The target was a bacterial isopentenyl-diphosphate Delta-isomerase: MTIFIPAWNNGTLEPIEKLEVHRRGLKHKAISIFVFCGGKLLIQQRASNKYHSPELWANSCCSHPNWGENSEDCSNRRIFEELGLKNLELRFIDQIEYKANVGSELIEHEVVDCFSALCQTTPKIKMNPEEVKNYAWADIEQLRQDVKQSPTKYTQWFKIYLNEHFEKLFVCQ

The starting design was a 65-residue minibinder: QHHYKALNAEEVALLARVYKRVVPKYGAEGQELSNELILMAKSGASNEEVMARKEAWLDEMEAKQ

In silico complex, binder last:
């Protein structure tokens, strides 16, 4: 199925086919979600069939809006589709730009709207096995150390978030 | 490699309004139309042609009731 996402092409934001965006390394819009409960972060392991970064661990949900879709609507839709979570109170944290090589000649260059959700009780997770292989509730400091000790377990963007944006994404939540 | 035309500001705004009009109400079928219209515009269709296709599609959806 053809998927068009918002990407900058020659300085103009327009809908571009998702794989073309990553092959050309075009800057594009994305969302990233951080779900916290009891001082722990919900992390996901990407499914084996993902076209880049298969089986690597990342924060709760990362995705791209459809053309015309706002970031909050995209975030609510995708976290439900991937992890079965609904009725989260998303709080916008910040917008972050990063660029990373994600293997197989693919590049993520993203302008990311980041959201947090703080759950009072552990929510019920219902994984979509086509998107997510596993999940866990991770202690943030242990995660930070494990990224340093075993960086190959984690996606490039998750390492960037933990190493370069730790205070705004993980401490002030 | 297939090369589509770049879209201007009026075209991208129209396609965003199409998304907002059809996808929340019609789900996956609305998403298919939104993608079809993006592809039409990138292949050279005018805004008038895009709007005409959207309106015909909406008429078809109402007729299913």
């Amino acid at each position: 199925m053809t998927i068009f996402i918002p990407a900058w092409n020659n300085g103009t934001l327009e809908p571009i086919e998702k794989l073309e965006v990553h092959r050309r390394g075009l800057k594009h819009k994305a969302i990233s979600i951080f779900v916290f409960c009891g001082g722990k972060l919900l992390i996901q392991q990407r499914a084996s069939n993902k076209y880049h970064s298969p089986e690597l661990w990342a924060n709760s949900c990362c995705s791209h809006p459809n053309w015309g879709e706002n970031s909050e609507d995209c975030s609510n839709r995708r976290i439900f589709e991937e992890l079965g979570l609904k009725n989260l109170e998303l709080r916008f944290i910040d917008q972050i730009e990063y660029k990373a090589n994600v293997g197989s000649e693919l590049i993520e260059h993203e302008v990311v709207d980041c959201f947090s959700a703080l759950c009072q009780t552990t929510p019920k997770i219902k994984m979509n096995p086509e998107e997510v292989k596993n999940y866990a509730w991770a202690d943030i400091e242990q995660l930070r150390q494990d990224v340093k000790q075993s960086p190959t377990k984690y996606t490039q963007w998750f390492k960037i978030y933990l190493n370069e944006h730790f205070e705004k994404l993980f401490v002030c939540q | 490699q297939h090369h589509y035309k770049a879209l201007n500001a009026e075209e991208v705004a129209l396609l965003a309004r199409v998304y907002k009009r059809v996808v929340p109400k019609y789900g996956a079928e609305g998403q298919e139309l939104s993608n079809e219209l993006i592809l039409m515009a990138k292949s050279g269709a005018s805004n008038e042609e895009v709007m005409a296709r959207k309106e015909a599609w909406l008429d078809e959806m109402e007729a299913k009731q």

The site joined the target's N-terminal region, including F4, E14 and P15, to a loop running from N66 to E69. From the binder's first helix, V12, A16 and Y19 lay against target W67. From its second, N35, I38 and K42 gathered around target F4, and K42 also formed a salt bridge with target E14. All structures and effects described here came from computation, not from experiment. Each candidate was made from the best design up to that point, called the template.

The first candidate carried I38→L in the second helix and was predicted to bind much worse. Isoleucine had rested against target F4 and P15, whereas the leucine version could not be placed reliably on the target. The two side chains are equally large and similarly nonpolar, so their different branching probably mattered to the fit against these rings.

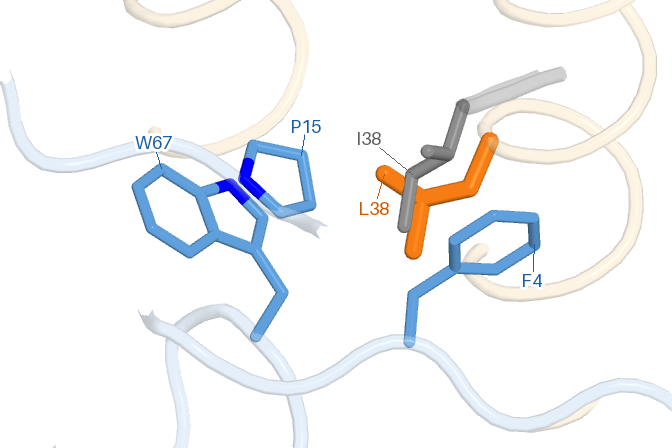
Binder I38→L beside target F4, P15 and W67, with the old side chain in gray, the new one in orange and target residues in blue. Only one of the repeated predictions is pictured each time, with dashes for its possible hydrogen bonds; the text follows the consensus of the predictions, so the two can differ.

Combining L15→K and Y19→E in the first helix gave a much poorer predicted binder. L15 had only grazed target P15 and W67, but Y19 had stretched along the loop from N66 to E69. No dependable complex emerged. Exchanging an aromatic ring for a carboxylate near target E69 may have been unfavorable, although the new lysine could also have contributed.

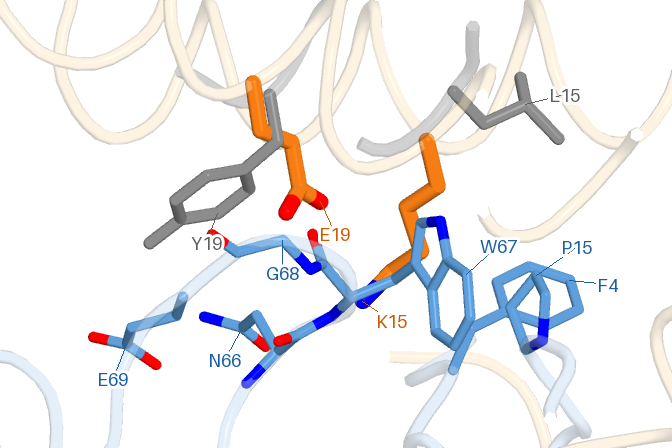
Binder Y19→E and L15→K, overlaid on the template's pose, with target P15 and N66 to E69.

The replacements L14→I, A16→M and K42→F were together predicted to impair binding severely. Binder L14 had made no lasting contact, A16 had touched target W67, and K42 had combined packing on target F4 with the E14 salt bridge and a hydrogen bond to the P15 backbone. Phenylalanine can form neither polar link, which offered one possible reason why this candidate found no well-defined position.

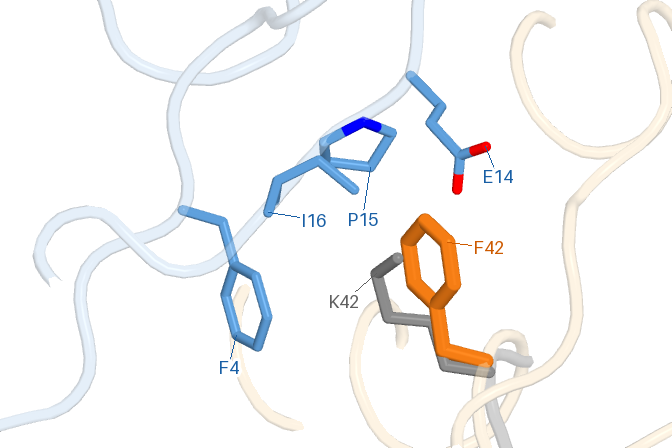
Binder K42→F, overlaid on the template's pose, with target F4, E14, P15 and I16.

With Y19→H and A28→R, the design was predicted to bind better, and it became the template. The smaller histidine ring kept the tyrosine's contacts with target W67, G68 and E69 but not that with N66. Position 28, in the second helix, had no persistent partner before or after. The contacts therefore did not explain the gain.

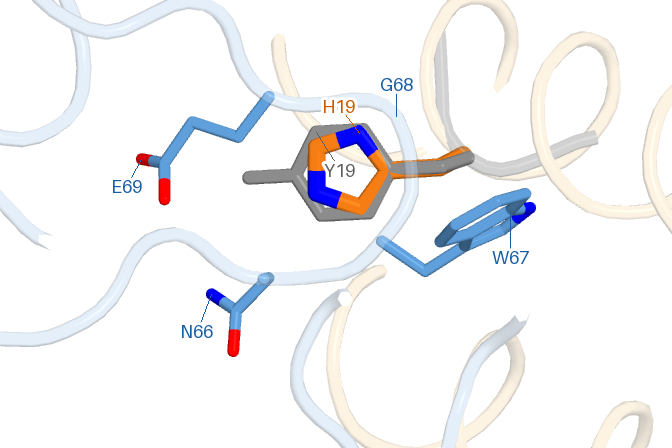
Binder Y19→H beside target N66, W67, G68 and E69.

A6→R and V12→M yielded a better predicted binder, and both were carried forward. In the loop before the first helix, alanine had scarcely reached target E14, whereas arginine lay against it, formed a salt bridge and hydrogen-bonded to the target N9 backbone. Methionine preserved valine's packing on target E14, P15 and W67 and its backbone hydrogen bond to W67. Elsewhere, binder N35 gained a bond to the target F4 backbone, while Q31 left target N66 and K42 lost its salt bridge. Arginine thus appeared to take over the pairing with E14, though its share of the gain was not isolated.

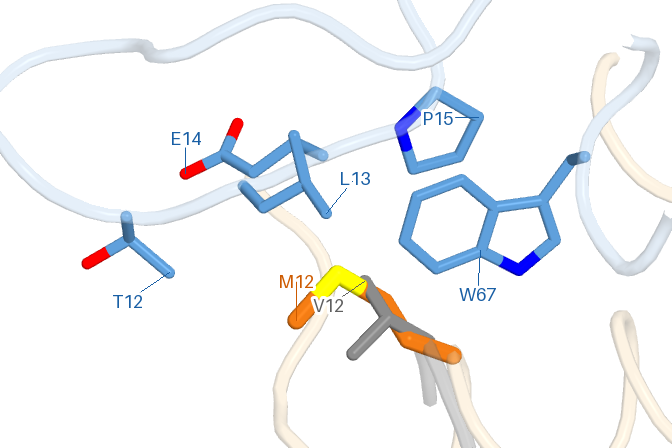
Binder V12→M among target T12, L13, E14, P15 and W67.

The single replacement L15→F was predicted to impair binding. Like leucine, phenylalanine only brushed target W67, and binder H19 lost its own packing against that tryptophan. The larger ring may have disturbed its neighbor a helical turn away while adding nothing in return.

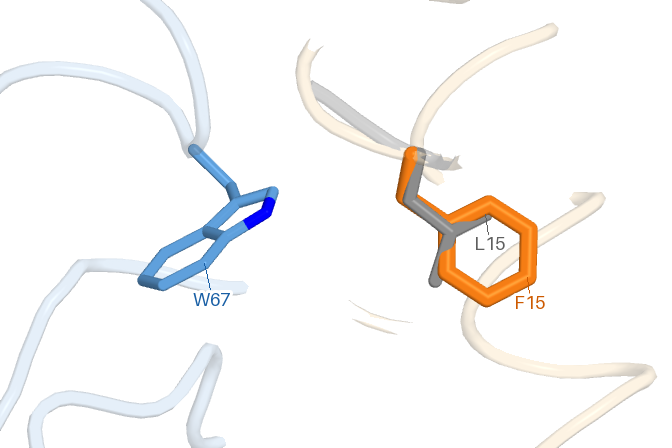
Binder L15→F next to target W67.

A candidate bearing A16→H and L39→F was predicted to bind far worse. Histidine pressed against target G68, which alanine had hardly touched, and phenylalanine met target F4 as leucine had. Binder N35, however, gave up its packing and hydrogen bond at target F4 and touched M1 instead. Added bulk at either position could have shifted the second helix on the target.

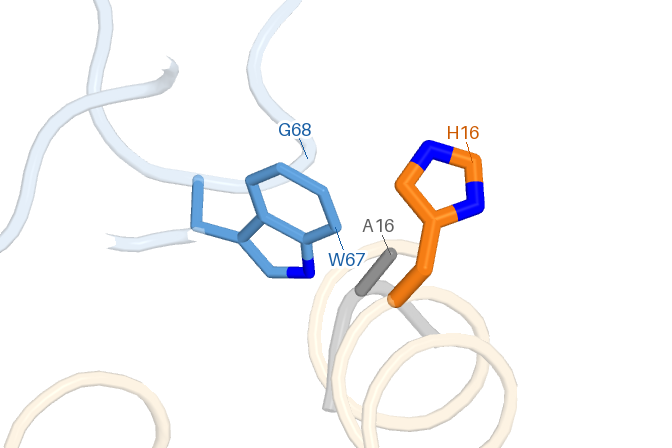
Binder A16→H facing target W67 and G68.

Introducing R6→Y and N35→Y produced a far poorer predicted binder, with no trustworthy bound arrangement. Both original residues had hydrogen-bonded to the target backbone, R6 at N9 and N35 at F4, and R6 had also paired with target E14. Tyrosine lacks arginine's charge and is much larger than asparagine, so either set of interactions may have been beyond it.

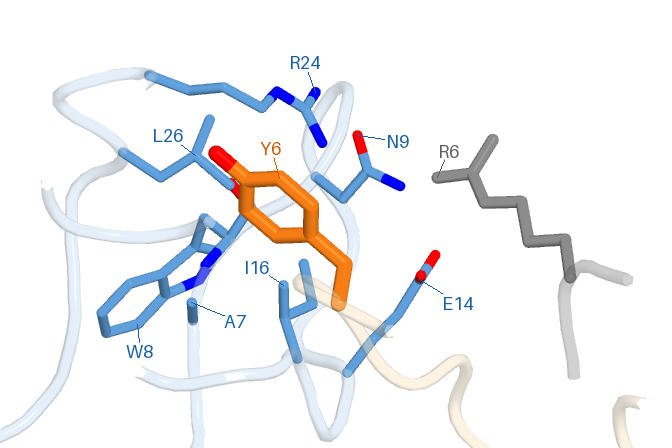
Binder R6→Y, overlaid on the template's pose, with target residues including W8, N9 and E14.

The reversal H19→Y was predicted to improve binding and entered the template. In this background both rings lay along target N66 to E69, but histidine had hydrogen-bonded to the W67 backbone, whereas tyrosine bonded to N66 and E69. The longer reach of its hydroxyl probably suited these polar partners. This hinted that the earlier gain from Y19→H with A28→R had not come from histidine, although positions 6 and 12 had changed in between.

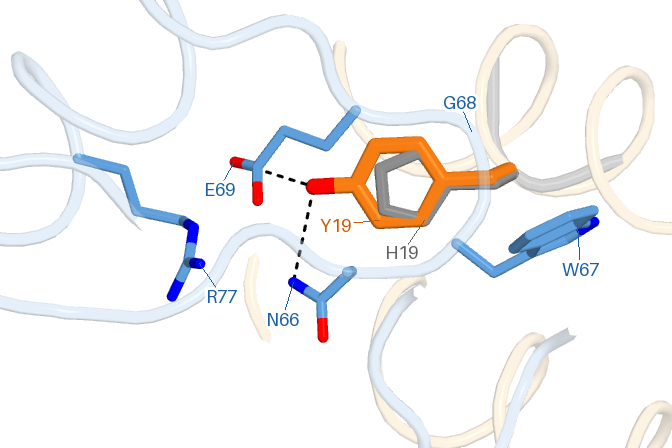
Binder H19→Y with target N66 to E69 and R77.

Next came R6→K with M12→A, a combination predicted to bind worse. Lysine retained the links to target N9 and E14 and added a hydrogen bond to T12, but lacked arginine's packing on E14. Alanine still packed and bonded at target W67 yet no longer reached E14 or P15. Binder Q31 also moved from target R77 to N66, and the N35 hydrogen bond from target F4 to T2. With the salt bridge intact, thinner packing around E14 and P15 was a plausible cause.

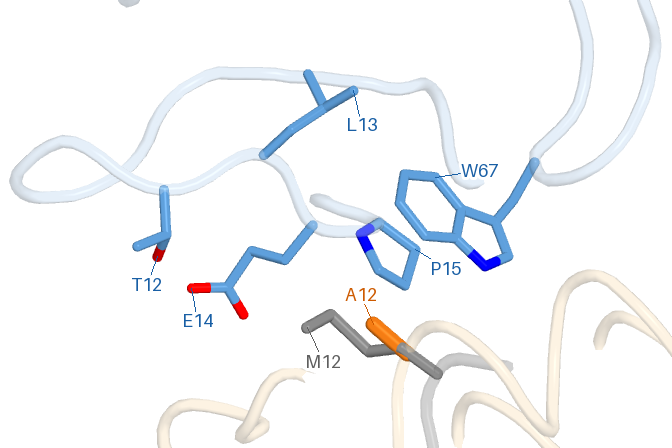
Binder M12→A among target T12, L13, E14, P15 and W67.

Together, R6→L and I38→Q were predicted to impair binding greatly, and the binder's placement became uncertain. Leucine could not reproduce arginine's polar links to target N9 and E14. Glutamine put an amide where isoleucine had met the rings of target F4, P15 and W67. Burying a polar group without a partner is generally costly, so either replacement could have accounted for the loss.

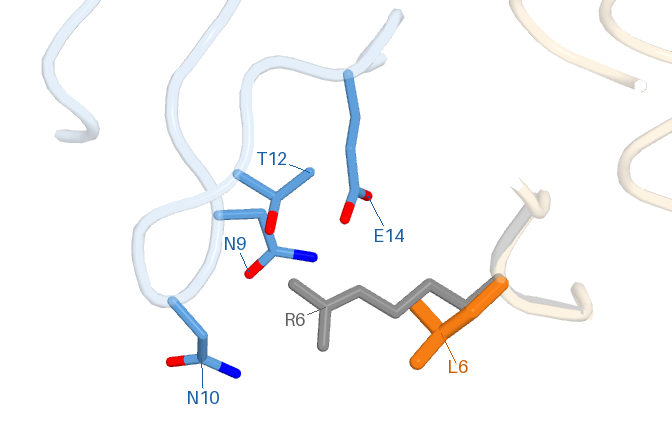
Binder R6→L, overlaid on the template's pose, with target N9, N10, T12 and E14.

The candidate with Y19→H and E32→I was a poorer predicted binder. Position 32 lay against target M1 with either side chain. Histidine still covered the target loop but exchanged tyrosine's hydrogen bonds to N66 and E69 for one to the W67 backbone. This agreed with the direct comparison of the two rings, without ruling out an effect of isoleucine.

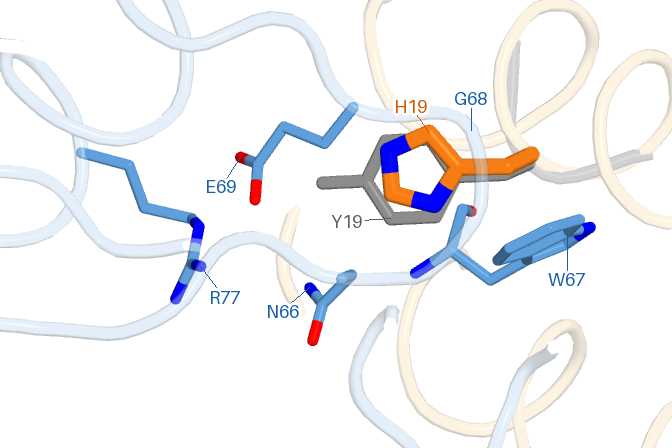
Binder Y19→H with target N66 to E69 and R77.

The set Y4→L, R21→E and Q31→M was predicted to improve binding, and all three were kept. Binder positions 4 and 21 had no regular contact with the target in either form, and methionine leaned on target R77 as glutamine had. Binder K42 gained packing on target P15, while R6 lost packing on E14 but kept the salt bridge. Methionine may have suited the hydrocarbon stem of R77, but these small changes left the cause unresolved.

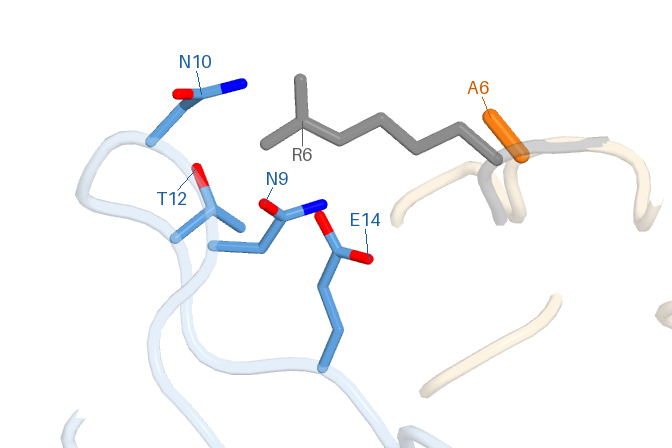

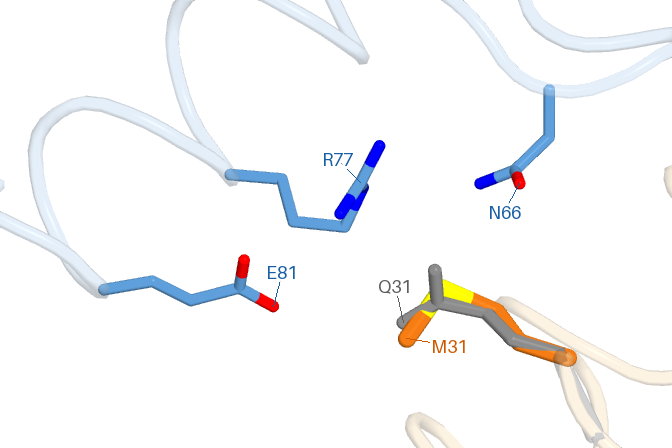

Binder Q31→M near target N66, R77 and E81.

Just before that candidate, the preceding template had received R6→A and A16→M, which were predicted to make it bind much worse and were not kept. Alanine lost all of arginine's contacts with target N9 and E14. Methionine settled against target W67 and G68, but binder I38 lost touch with W67. Both the missing salt bridge and crowding at the loop were plausible causes.

M12→W and A16→L, made in the template containing M31, gave a much poorer predicted binder with no settled orientation. M12 had fitted against target E14, P15 and W67, and A16 had skimmed W67 and G68. Enlarging both on the same helical face probably left too little room for the target's tryptophan.

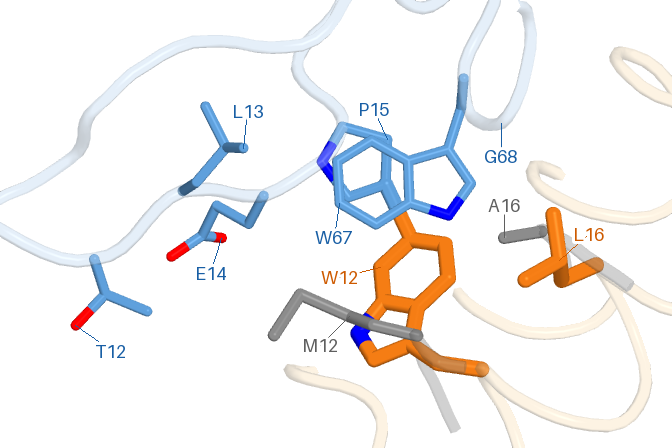
Binder M12→W and A16→L with target E14, P15, W67 and G68.

When A16→M was paired with K42→F, the candidate was predicted to bind far worse. Methionine made fuller contact with target W67 and G68 than alanine had. Phenylalanine stayed on target F4 but lost lysine's packing and hydrogen bond at P15, and binder N35 came away from target T2 and F4. The added contact at the loop apparently could not offset these losses, and may have helped cause them.

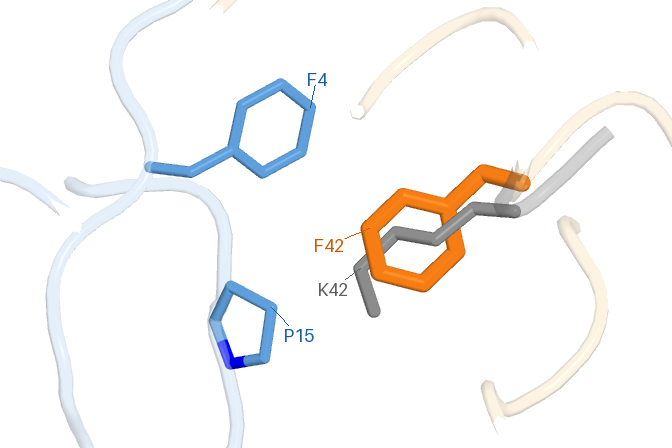
Binder K42→F beside target F4 and P15.

R6→N and M31→Y were predicted to impair binding sharply. The short, neutral asparagine only just reached target N9 and E14, without arginine's hydrogen bond or salt bridge. Tyrosine touched target M1 and N66 in place of R77. The result fitted a need for length and positive charge at position 6, though the two effects could not be separated.

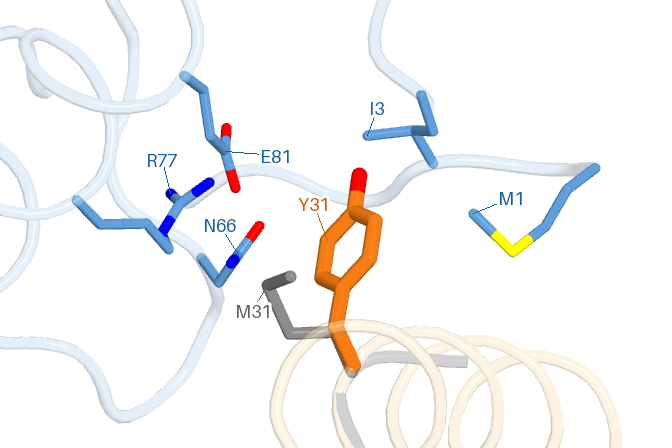
Binder M31→Y with target M1, I3, N66, R77 and E81.

A candidate combining R6→Y and Y19→R was a far poorer predicted binder, for which no convincing complex was obtained. It removed both the charged partner of target E14 and the ring that had covered target N66 to E69. An arginine at position 19 might in principle have paired with E69, but nothing indicated that it did.

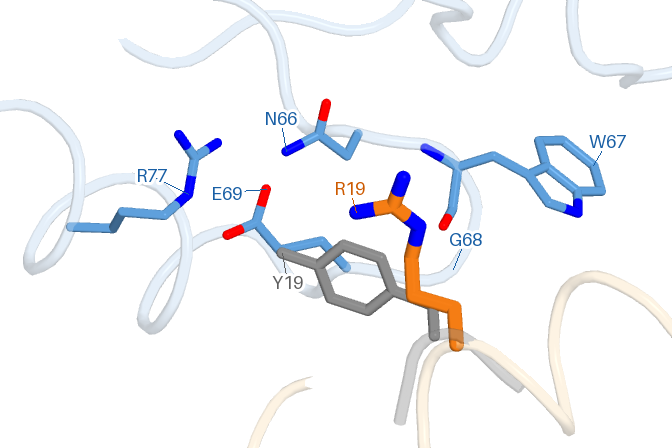
Binder Y19→R, overlaid on the template's pose, with target N66 to E69 and R77.

The best design carried Y4→L, A6→R, V12→M, R21→E, A28→R and Q31→M. It had a confidently modelled interface and was predicted to bind far better than the starting design.

Its sequence was: QHHLKRLNAEEMALLARVYKEVVPKYGREGMELSNELILMAKSGASNEEVMARKEAWLDEMEAKQ

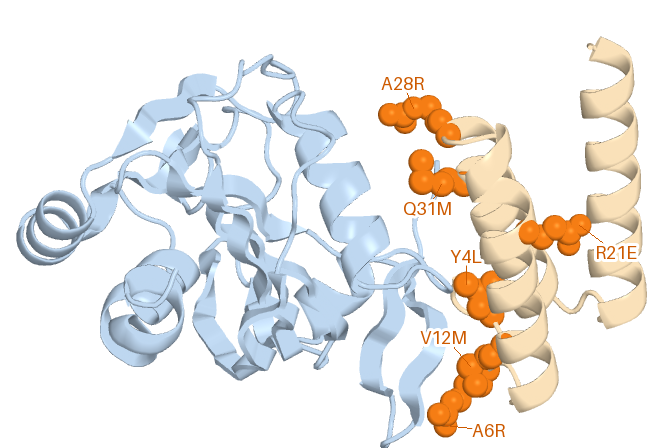
The whole final complex, with the target in pale blue, the binder in pale orange and side chains that differ from the start as orange spheres.

Overall, the predictions favored a closely fitted nonpolar center on target F4, P15 and W67, flanked by polar anchors. The center came from binder M12 and the β-branched I38, supported by L7 and L39, and even leucine was a poor substitute at position 38. Around it, they favored a long cation, R6, for target E14 and the N9 backbone, and tyrosine over histidine at position 19 for the N66 to E69 loop. The best design also kept a small amide, N35, bonded to the target F4 backbone, K42 bonded to the P15 backbone, and a flexible M31 against target R77.

The predictions disfavored phenylalanine at binder position 15. On the weaker evidence of combined replacements, they also disfavored enlarging A16, placing alanine or tryptophan at 12, removing the charge at 6, and introducing a charge at 19, a polar group at 38 or an aromatic ring at 31, 35, 39 or 42. Larger side chains that gained contact in one place often came with losses elsewhere, so the favored designs filled the space around the target's rings while keeping the surrounding hydrogen bonds within reach.